The target is a DUF2093 domain-containing protein from Brevundimonas, possibly just one domain of it.

Target sequence: FRGLLSMTGAFKREAKLVYHSGSFDVVQSGDHVVCAVSGDPISVEALNYWSAELQEAYAKPALMIERLRGMGRL

The binder begins as this antibody Fv: VH: EVQLVESGGGLVQPGGSLRLSCAASGYTFTTSRMNWVRQAPGKGLEWVGWITPRINIATYAADFKRRFTFSLDTSKSTAYLQMNSLRAEDTAVYYCAKLGPYYSYSSGPLDVWGQGTLVTVSS VL: DIQLTQSPSSLSASVGDRVTITCSASQDIKYFLNWYQQKPGKAPKVLIYFADDLESGVPSRFSGSGSGTDFTLTISSLQPEDFATYYCQQRNSTPRTFGQGTKVEIK

Predicted structure:
């Protein structure tokens, strides 16, 4: 692998994470995950918002709220 | 074989409405976002937006958010684009296109496109 | 919104020529850039994703490079079937945006 290897050494590819309340485990290494709502890439280093129940990540809190509203949980 | 087939294009007057369909086959419909991309005659490609079937949430480019609505019928593996308050500048070929669901990148390229359906908005 | 500017807008080249097309982004998009080929009357077809990864089934004469704001699509030896318009597309941010296109004509 060459070209766009990030400064952290992670390969340019989507990571696979398992989310817990307050933390996540790396199952497959990569430099980003994808927001479940917007489809935008989120750097693993900058990942702050996720749902352990739904096993999905969000670029911002407002997008998590949009997700919950679509499920009728708000 | 993965296929996307657009339909519903035609001639419509300014201010009118039209609904486009995108029938998908050959893959599990809920595994990929369905994109709408348009191309005015002789012009470049313009992303209209997408809908994510698994969560039924749509994302639109700003110019279309008020006038265009995406929807789904997952039982028919079909996405819809409802266009309202049509203007002459909406004249274009409208494509549906899907992301590749089996690659390592879930936000990958638009790997399968339909043939497009022409919408003409004129008096 | 992220603007992508392609250069040149059009070009003519001979079979066997090396062709280079550039795409400049108005802000950092890292490597989240795709390249598509569109032949007259047809839907676009993906060539390159993640700036430099070749899509399956695409001839190896196509290659991509760049990161950040400046990207290049190269055709190492132009073939008659490469007459087409080429588009870059960013997928770093919503909305997704395309470059204005580069038309390649074969002499």
């Amino acid at each position: 692998f060459r070209g766009l290897l990030s400064m952290t050494g992670a390969f340019k590819r989507e990571a696979k994470l398992v989310y817990h309340s307050g933390s996540f485990d790396v199952v497959q290494s990569g430099d980003h995950v994808v927001c479940a709502v917007s489809g935008d890439p989120i750097s693993v280093e900058a990942l702050n918002y996720w749902s352990a129940e739904l096993q999905e990540a969000y670029a911002k809190p407002a997008l998590m709220i949009e997700r919950l509203r679509g499920m009728g949980r708000l | 074989e993965v296929q996307l087939v657009e339909s519903g294009g035609g001639l419509v007057q300014p201010g009118g409405s039209l609904r486009l369909s995108c029938a998908a086959s050959g893959y599990t419909f809920t595994t990929s976002r369905m994109n709408w991309v348009r191309q005015a005659p002789g012009k470049g490609l313009e992303w209209v937006g997408w809908i994510t079937p698994r969560i039924n949430i749509a994302t639109y480019a700003a110019d279309f958010k008020r006038r265009f609505t995406f929807s789904l019928d997952t039982s028919k593996s079909t996405a819809y684009l409802q266009m309202n308050s049509l203007r002459a500048e909406d004249t274009a070929v409208y494509y549906c296109a899907k992301l590749g669901p089996y690659y390592s990148y879930s936000s990958g390229p638009l790997d399968v496109w339909g043939q497009g359906t022409l919408v003409t908005v004129s008096s | 919104d992220i603007q992508l500017t392609q250069s040149p807008s059009s070009l003519s080249a001979s079979v066997g020529d090396r062709v280079t097309i550039t795409c400049s982004a108005s802000q950092d998009i890292k490597y989240f850039l795709n390249w598509y080929q569109q032949k007259p009357g047809k839907a676009p077809k993906v060539l390159i994703y993640f700036a430099d990864d070749l899509e399956s089934g695409v001839p190896s004469r196509f290659s991509g490079s760049g990161s950040g704001t400046d990207f290049t699509l190269t055709i190492s030896s132009l073939q008659p079937e490469d007459f087409a318009t080429y588009y870059c597309q960013q997928r770093n941010s919503t909305p997704r945006t395309f470059g204005q296109g580069t038309k390649v004509e074969i002499k």

With each chain numbered sequentially, the target's site comprises a loop from Phe11 to Glu14, much of the stretch from Asp31 to Ser43, and Glu56, Glu66 and Arg67. All structures and outcomes here are computed predictions, not assay results. Each candidate is made from and compared with the parent sequence, the best design so far, and its mutations carry forward only where stated.

Aspartates in place of heavy-chain Ile55 and Tyr105 seem highly unfavorable to predicted binding. Position 55 gains a salt bridge to target Arg67 but loses target Val37, while position 105 gives up only a marginal contact. Three other heavy-chain residues lose interactions, suggesting that the new charge pair cannot repay the disruption.

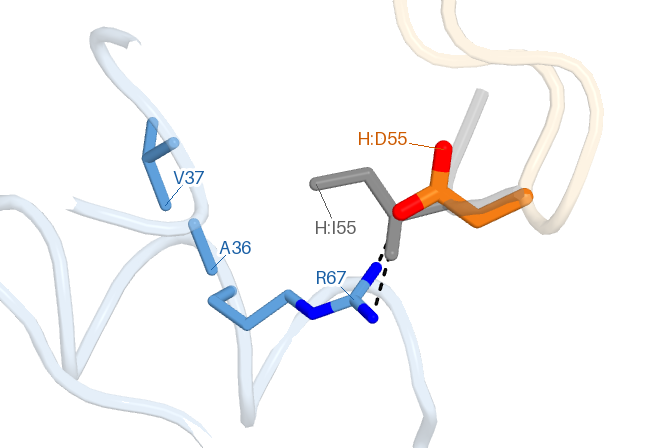
Aspartate (orange) in place of heavy-chain Ile55 (gray), with target Ala36, Val37 and Arg67 (blue). Dashes in these pictures mark polar contacts in a single prediction; a bond that most other predictions lack is treated as absent in the text.

In this model, asparagine in place of heavy-chain Tyr105 and arginine in place of light-chain Tyr31 leave the antibody far worse at binding. The asparagine grazes target Glu14, as before. The arginine keeps neither the tyrosine's packing against target Lys12 and Asp31 nor its hydrogen bonds to Asp31 and His32, probably the greater cost.

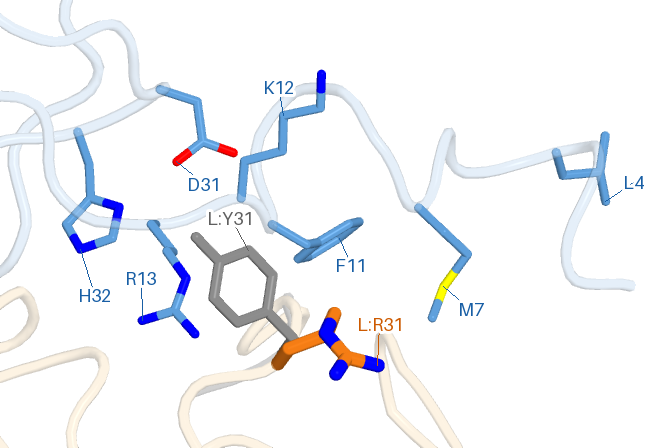
Arginine in place of light-chain Tyr31, with target Lys12, Asp31 and His32.

The candidate with asparagine in place of heavy-chain Pro101 and valine in place of heavy-chain Ser107 is predicted to bind more strongly, and becomes the parent sequence. Valine rests against target Val34, a hydrophobic match where serine hardly reached, and the light chain gains polar contacts. Position 101 makes no steady contact either way, but might influence loop shape.

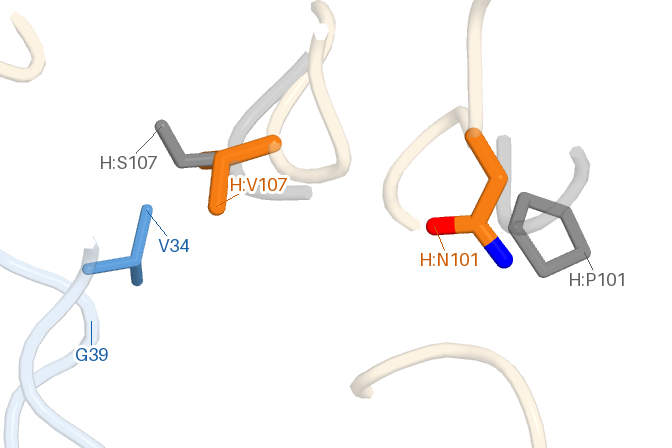
Valine and asparagine in place of heavy-chain Ser107 and Pro101, with target Val34 and Gly39.

With arginine in place of heavy-chain Tyr105 and glycine in place of light-chain Asn92, predicted affinity stays about where it was. The arginine forms a salt bridge with target Glu14, while position 92 remains peripheral. Gains around target Arg13 and Glu14 may be offset by contacts lost at Cys35 and Ser38.

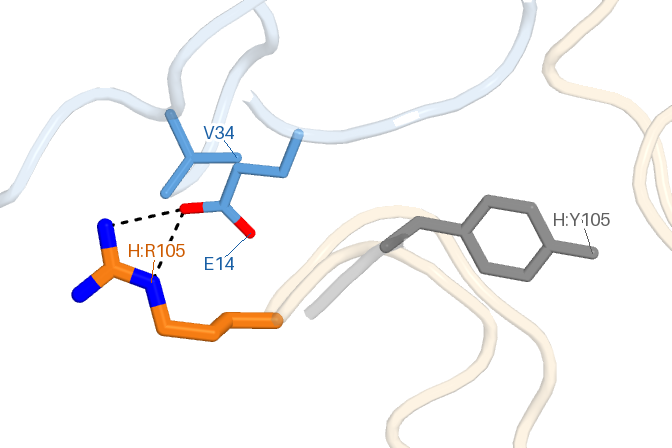
Arginine in place of heavy-chain Tyr105, overlaid, with target Glu14 and Val34.

Alanines in place of heavy-chain Ser106 and light-chain Asp52 leave the modelled hold looser. The first trades hydrogen bonds to target Glu14 for simple packing. The second removes a salt bridge to target Lys12, and light-chain Asp53 loses its own. Methyl groups offer these charged residues no polar partner.

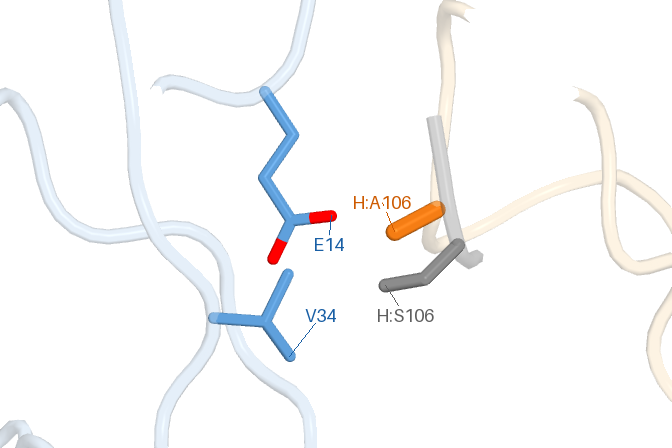
Alanine in place of heavy-chain Ser106, with target Glu14 and Val34.

The model says glutamate in place of heavy-chain Ile57 and leucine in place of light-chain Phe50 greatly weaken the interface. No reliable structure emerges, so the new contacts are unknown. In the parent sequence, the isoleucine lies against target Val37 and Arg67, and the phenylalanine against target Lys12; either fit may be spoiled.

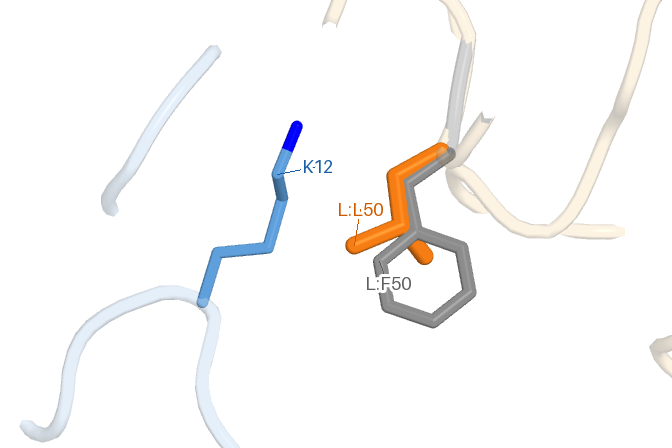
Leucine in place of light-chain Phe50, overlaid on the parent pose, with target Lys12.

Arginine in place of heavy-chain Ser104 and glutamate in place of light-chain Tyr31 seem very unfavorable to computed binding. The candidate cannot be placed with confidence. The serine contacted target Arg13 and Glu14, and the tyrosine bonded to target Asp31, so both mutations could bring like charges together.

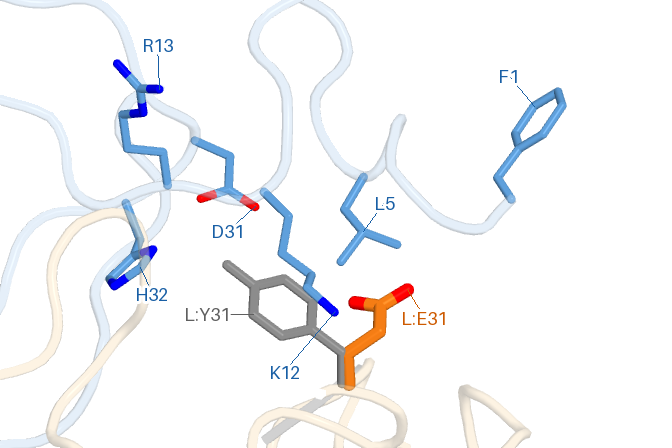
Glutamate in place of light-chain Tyr31, overlaid on the parent pose, with target Lys12, Asp31 and His32.

In this model, glycine in place of heavy-chain Ser106 and isoleucine in place of light-chain Thr94 make a much poorer binder. Its pose is uncertain, but both mutations delete hydroxyls from residues that hydrogen-bonded to the target: the serine to Glu14, the threonine to Ser38 and Asp40.

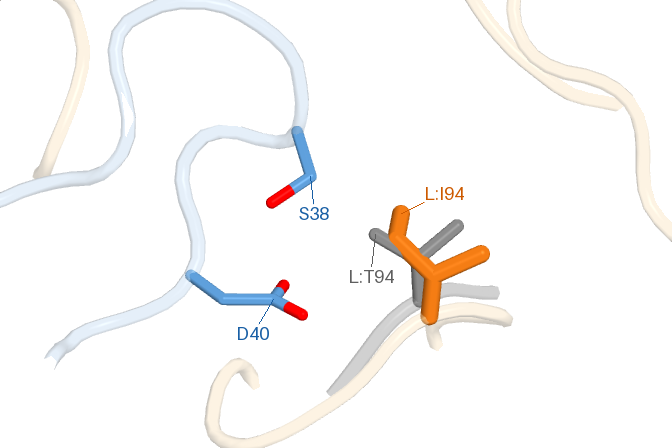
Isoleucine in place of light-chain Thr94, with target Ser38 and Asp40.

For the candidate with proline in place of heavy-chain Ser106 and tryptophan in place of light-chain Tyr31, predicted binding is far weaker than the parent's. Proline still touches target Glu14 and tryptophan target Lys12, but the hydrogen bonds to Glu14, Asp31 and His32 disappear. Packing alone appears insufficient.

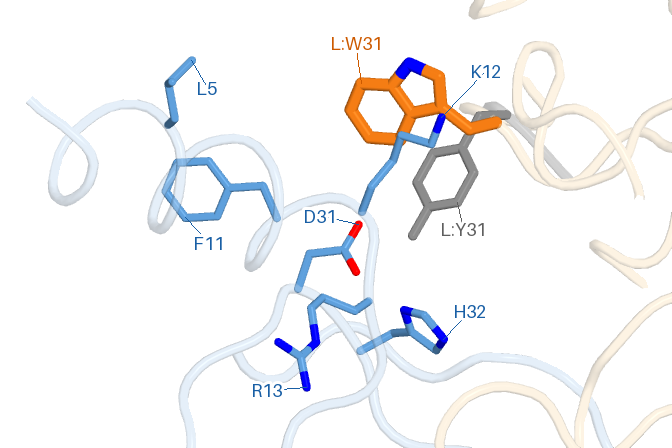
Tryptophan in place of light-chain Tyr31, with target Lys12, Asp31 and His32.

With arginine in place of heavy-chain Ser106 and isoleucine in place of light-chain Arg91, predicted affinity rises, and both mutations enter the parent sequence. Where serine hydrogen-bonded to target Glu14, the longer, positive arginine forms a salt bridge and also reaches target Val34. That plausibly outweighs the light chain's lost hydrogen bonds to target Gly39 and Ser38, although neither mutation is tested alone.

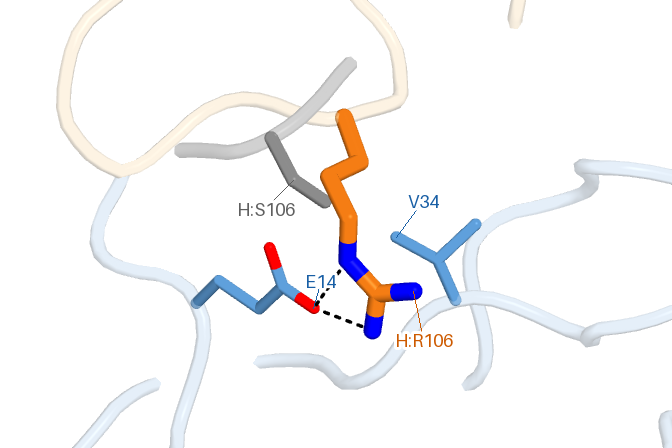
Arginine in place of heavy-chain Ser106, with target Glu14 and Val34.

Leucine in place of heavy-chain Ile57 and arginine in place of heavy-chain Tyr105 leave the predicted hold much as it was. Leucine loses target Arg67 but preserves the hydrophobic contact with Val37, which may suffice. The arginine only brushes target Glu14.

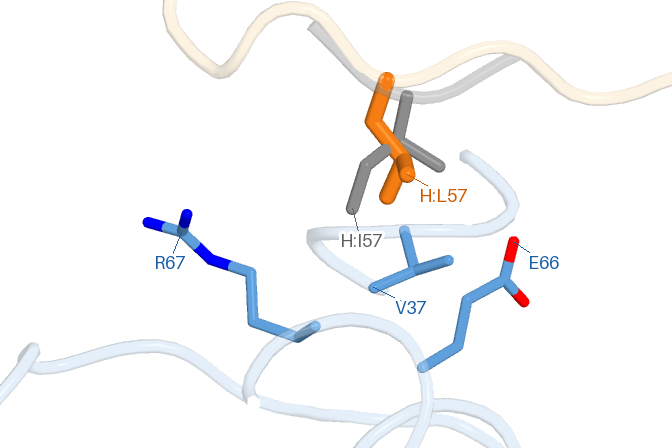
Leucine in place of heavy-chain Ile57, with target Val37, Glu66 and Arg67.

The model says arginine in place of heavy-chain Tyr105 and serine in place of light-chain Lys30 leave the interface about as strong. Both original residues merely skim the target and neither replacement engages it steadily, so little seems at stake.

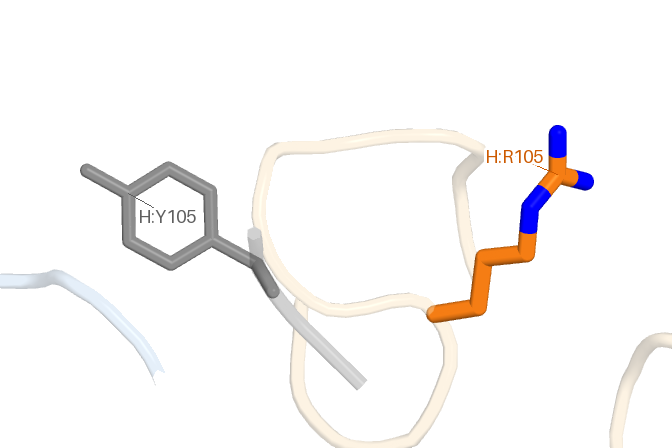
Arginine in place of heavy-chain Tyr105, overlaid, with no target residue near enough to draw.

Histidine in place of heavy-chain Arg33 and threonine in place of heavy-chain Val107 seem strongly unfavorable to predicted binding. The shorter histidine loses arginine's hydrogen bonds to the target backbone at Cys35 and Ala36, probably the main damage. Threonine retains contact with target Val34, though not Pro41.

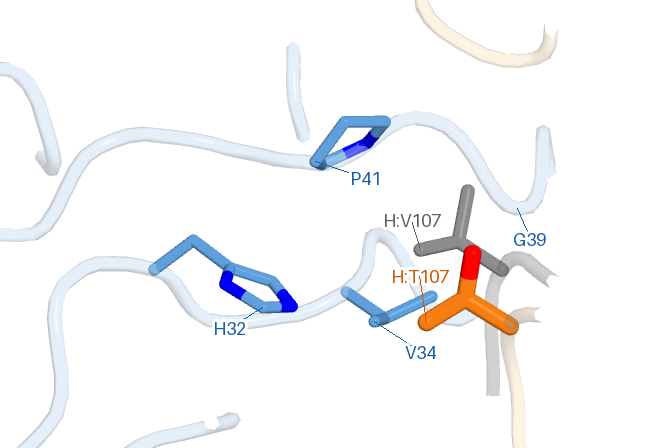
Threonine in place of heavy-chain Val107, with target Val34 and Pro41.

In this model, isoleucine in place of heavy-chain Leu99 and arginine in place of heavy-chain Tyr105 leave the antibody better at binding, and this candidate becomes the parent sequence. The arginine hydrogen-bonds to the backbone of target Lys12, which tyrosine only grazed. Position 99 has no steady contact before or after. Since earlier pairings with this arginine brought no gain, isoleucine may help indirectly, but the contacts do not show how.

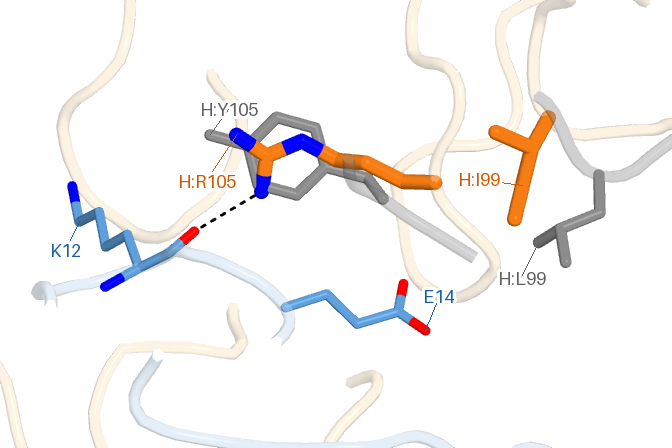
Arginine and isoleucine in place of heavy-chain Tyr105 and Leu99, with target Lys12 and Glu14.

The candidate with leucines in place of heavy-chain Thr59 and Arg106 is expected to bind more weakly than the parent sequence. Position 59 gains packing against target Ser38, and position 106 keeps target Val34. The missing salt bridge to target Glu14 is therefore the likeliest cause.

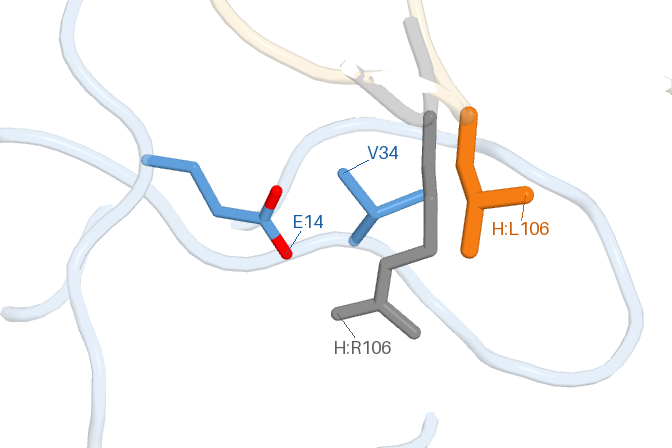
Leucine in place of heavy-chain Arg106, with target Glu14 and Val34.

With leucine in place of heavy-chain Ile55 and valine in place of heavy-chain Arg105, computed affinity falls. Leucine, though similarly hydrophobic, loses the close fit against target Val37 and Arg67, suggesting that branching matters. Valine forfeits the hydrogen bond to target Lys12, and heavy-chain Arg54 loses its salt bridge to target Glu56.

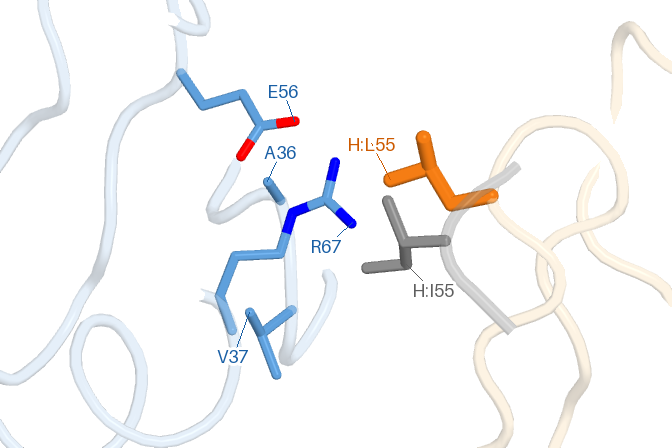
Leucine in place of heavy-chain Ile55, with target Val37, Glu56 and Arg67.

Proline in place of heavy-chain Arg106 and lysine in place of light-chain Asp53 loosen the predicted hold. Both still touch the target, but the salt bridges to its Glu14 and Lys12 are gone. The new lysine also sets one positive charge beside another.

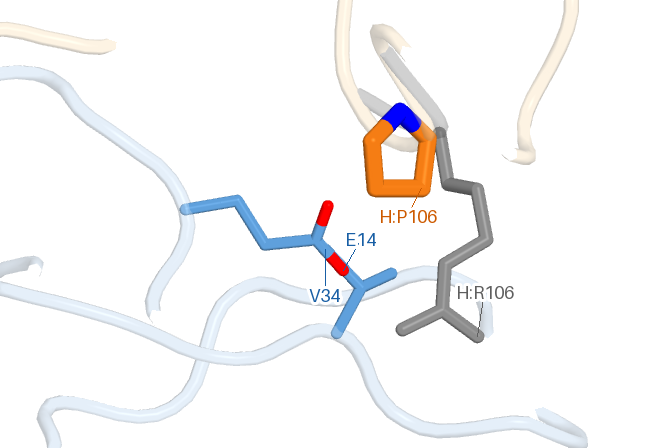
Proline in place of heavy-chain Arg106, with target Glu14 and Val34.

The model says threonine in place of heavy-chain Ile55 and isoleucine in place of light-chain Tyr31 weaken the interface severely. The smaller, polar threonine keeps target Arg67 but loses Val37. The new isoleucine still meets target Phe11 and Lys12, yet has no hydroxyl to offer Asp31 and His32.

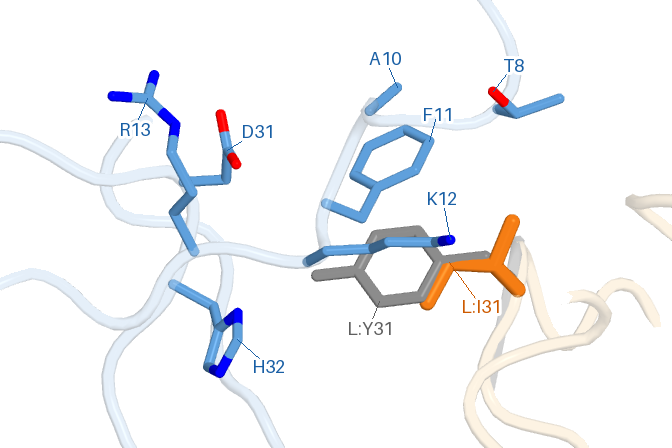
Isoleucine in place of light-chain Tyr31, with target Phe11, Lys12, Asp31 and His32.

The best design overall carries heavy-chain Ile99, Asn101, Arg105, Arg106 and Val107, plus light-chain Ile91. It is predicted to bind far better than the starting design, through a confidently modelled interface.

Final sequence: VH: EVQLVESGGGLVQPGGSLRLSCAASGYTFTTSRMNWVRQAPGKGLEWVGWITPRINIATYAADFKRRFTFSLDTSKSTAYLQMNSLRAEDTAVYYCAKIGNYYSRRVGPLDVWGQGTLVTVSS VL: DIQLTQSPSSLSASVGDRVTITCSASQDIKYFLNWYQQKPGKAPKVLIYFADDLESGVPSRFSGSGSGTDFTLTISSLQPEDFATYYCQQINSTPRTFGQGTKVEIK

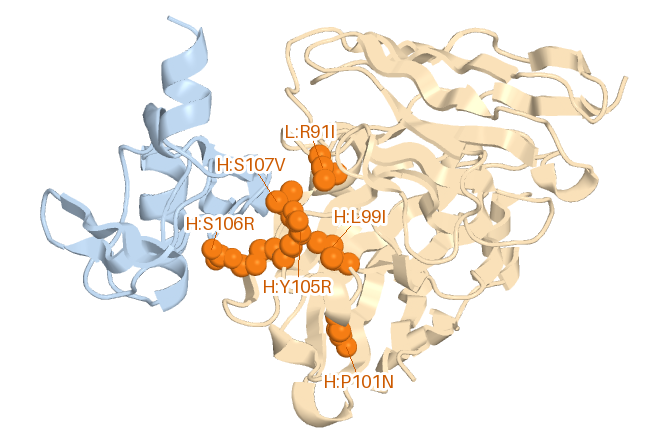
The final complex, with the target pale blue, the binder pale orange and the mutated side chains as orange spheres.

Against this target, the predictions favor matched charges and hydrogen bonds around small hydrophobic contacts, although paired mutations leave individual contributions uncertain. In the heavy chain, they favor arginine at 106 for target Glu14, valine at 107 for target Val34, and isoleucine at 55 with isoleucine or leucine at 57 for target Val37. Heavy-chain Arg33 and, alongside Ile99, Arg105 supply long hydrogen-bond donors for the target backbone.

In the light chain, they favor tyrosine at 31 for target Asp31 and His32, phenylalanine at 50 and aspartates at 52 and 53 around target Lys12, and threonine at 94 for target Ser38 and Asp40. Heavy-chain Trp50 and Arg54 and light-chain Phe32 and Arg96 also make contacts, but are never varied. The predictions discourage replacing light-chain Tyr31, putting acidic residues at heavy-chain 55 or 57, and depriving target Lys12 or Glu14 of polar partners.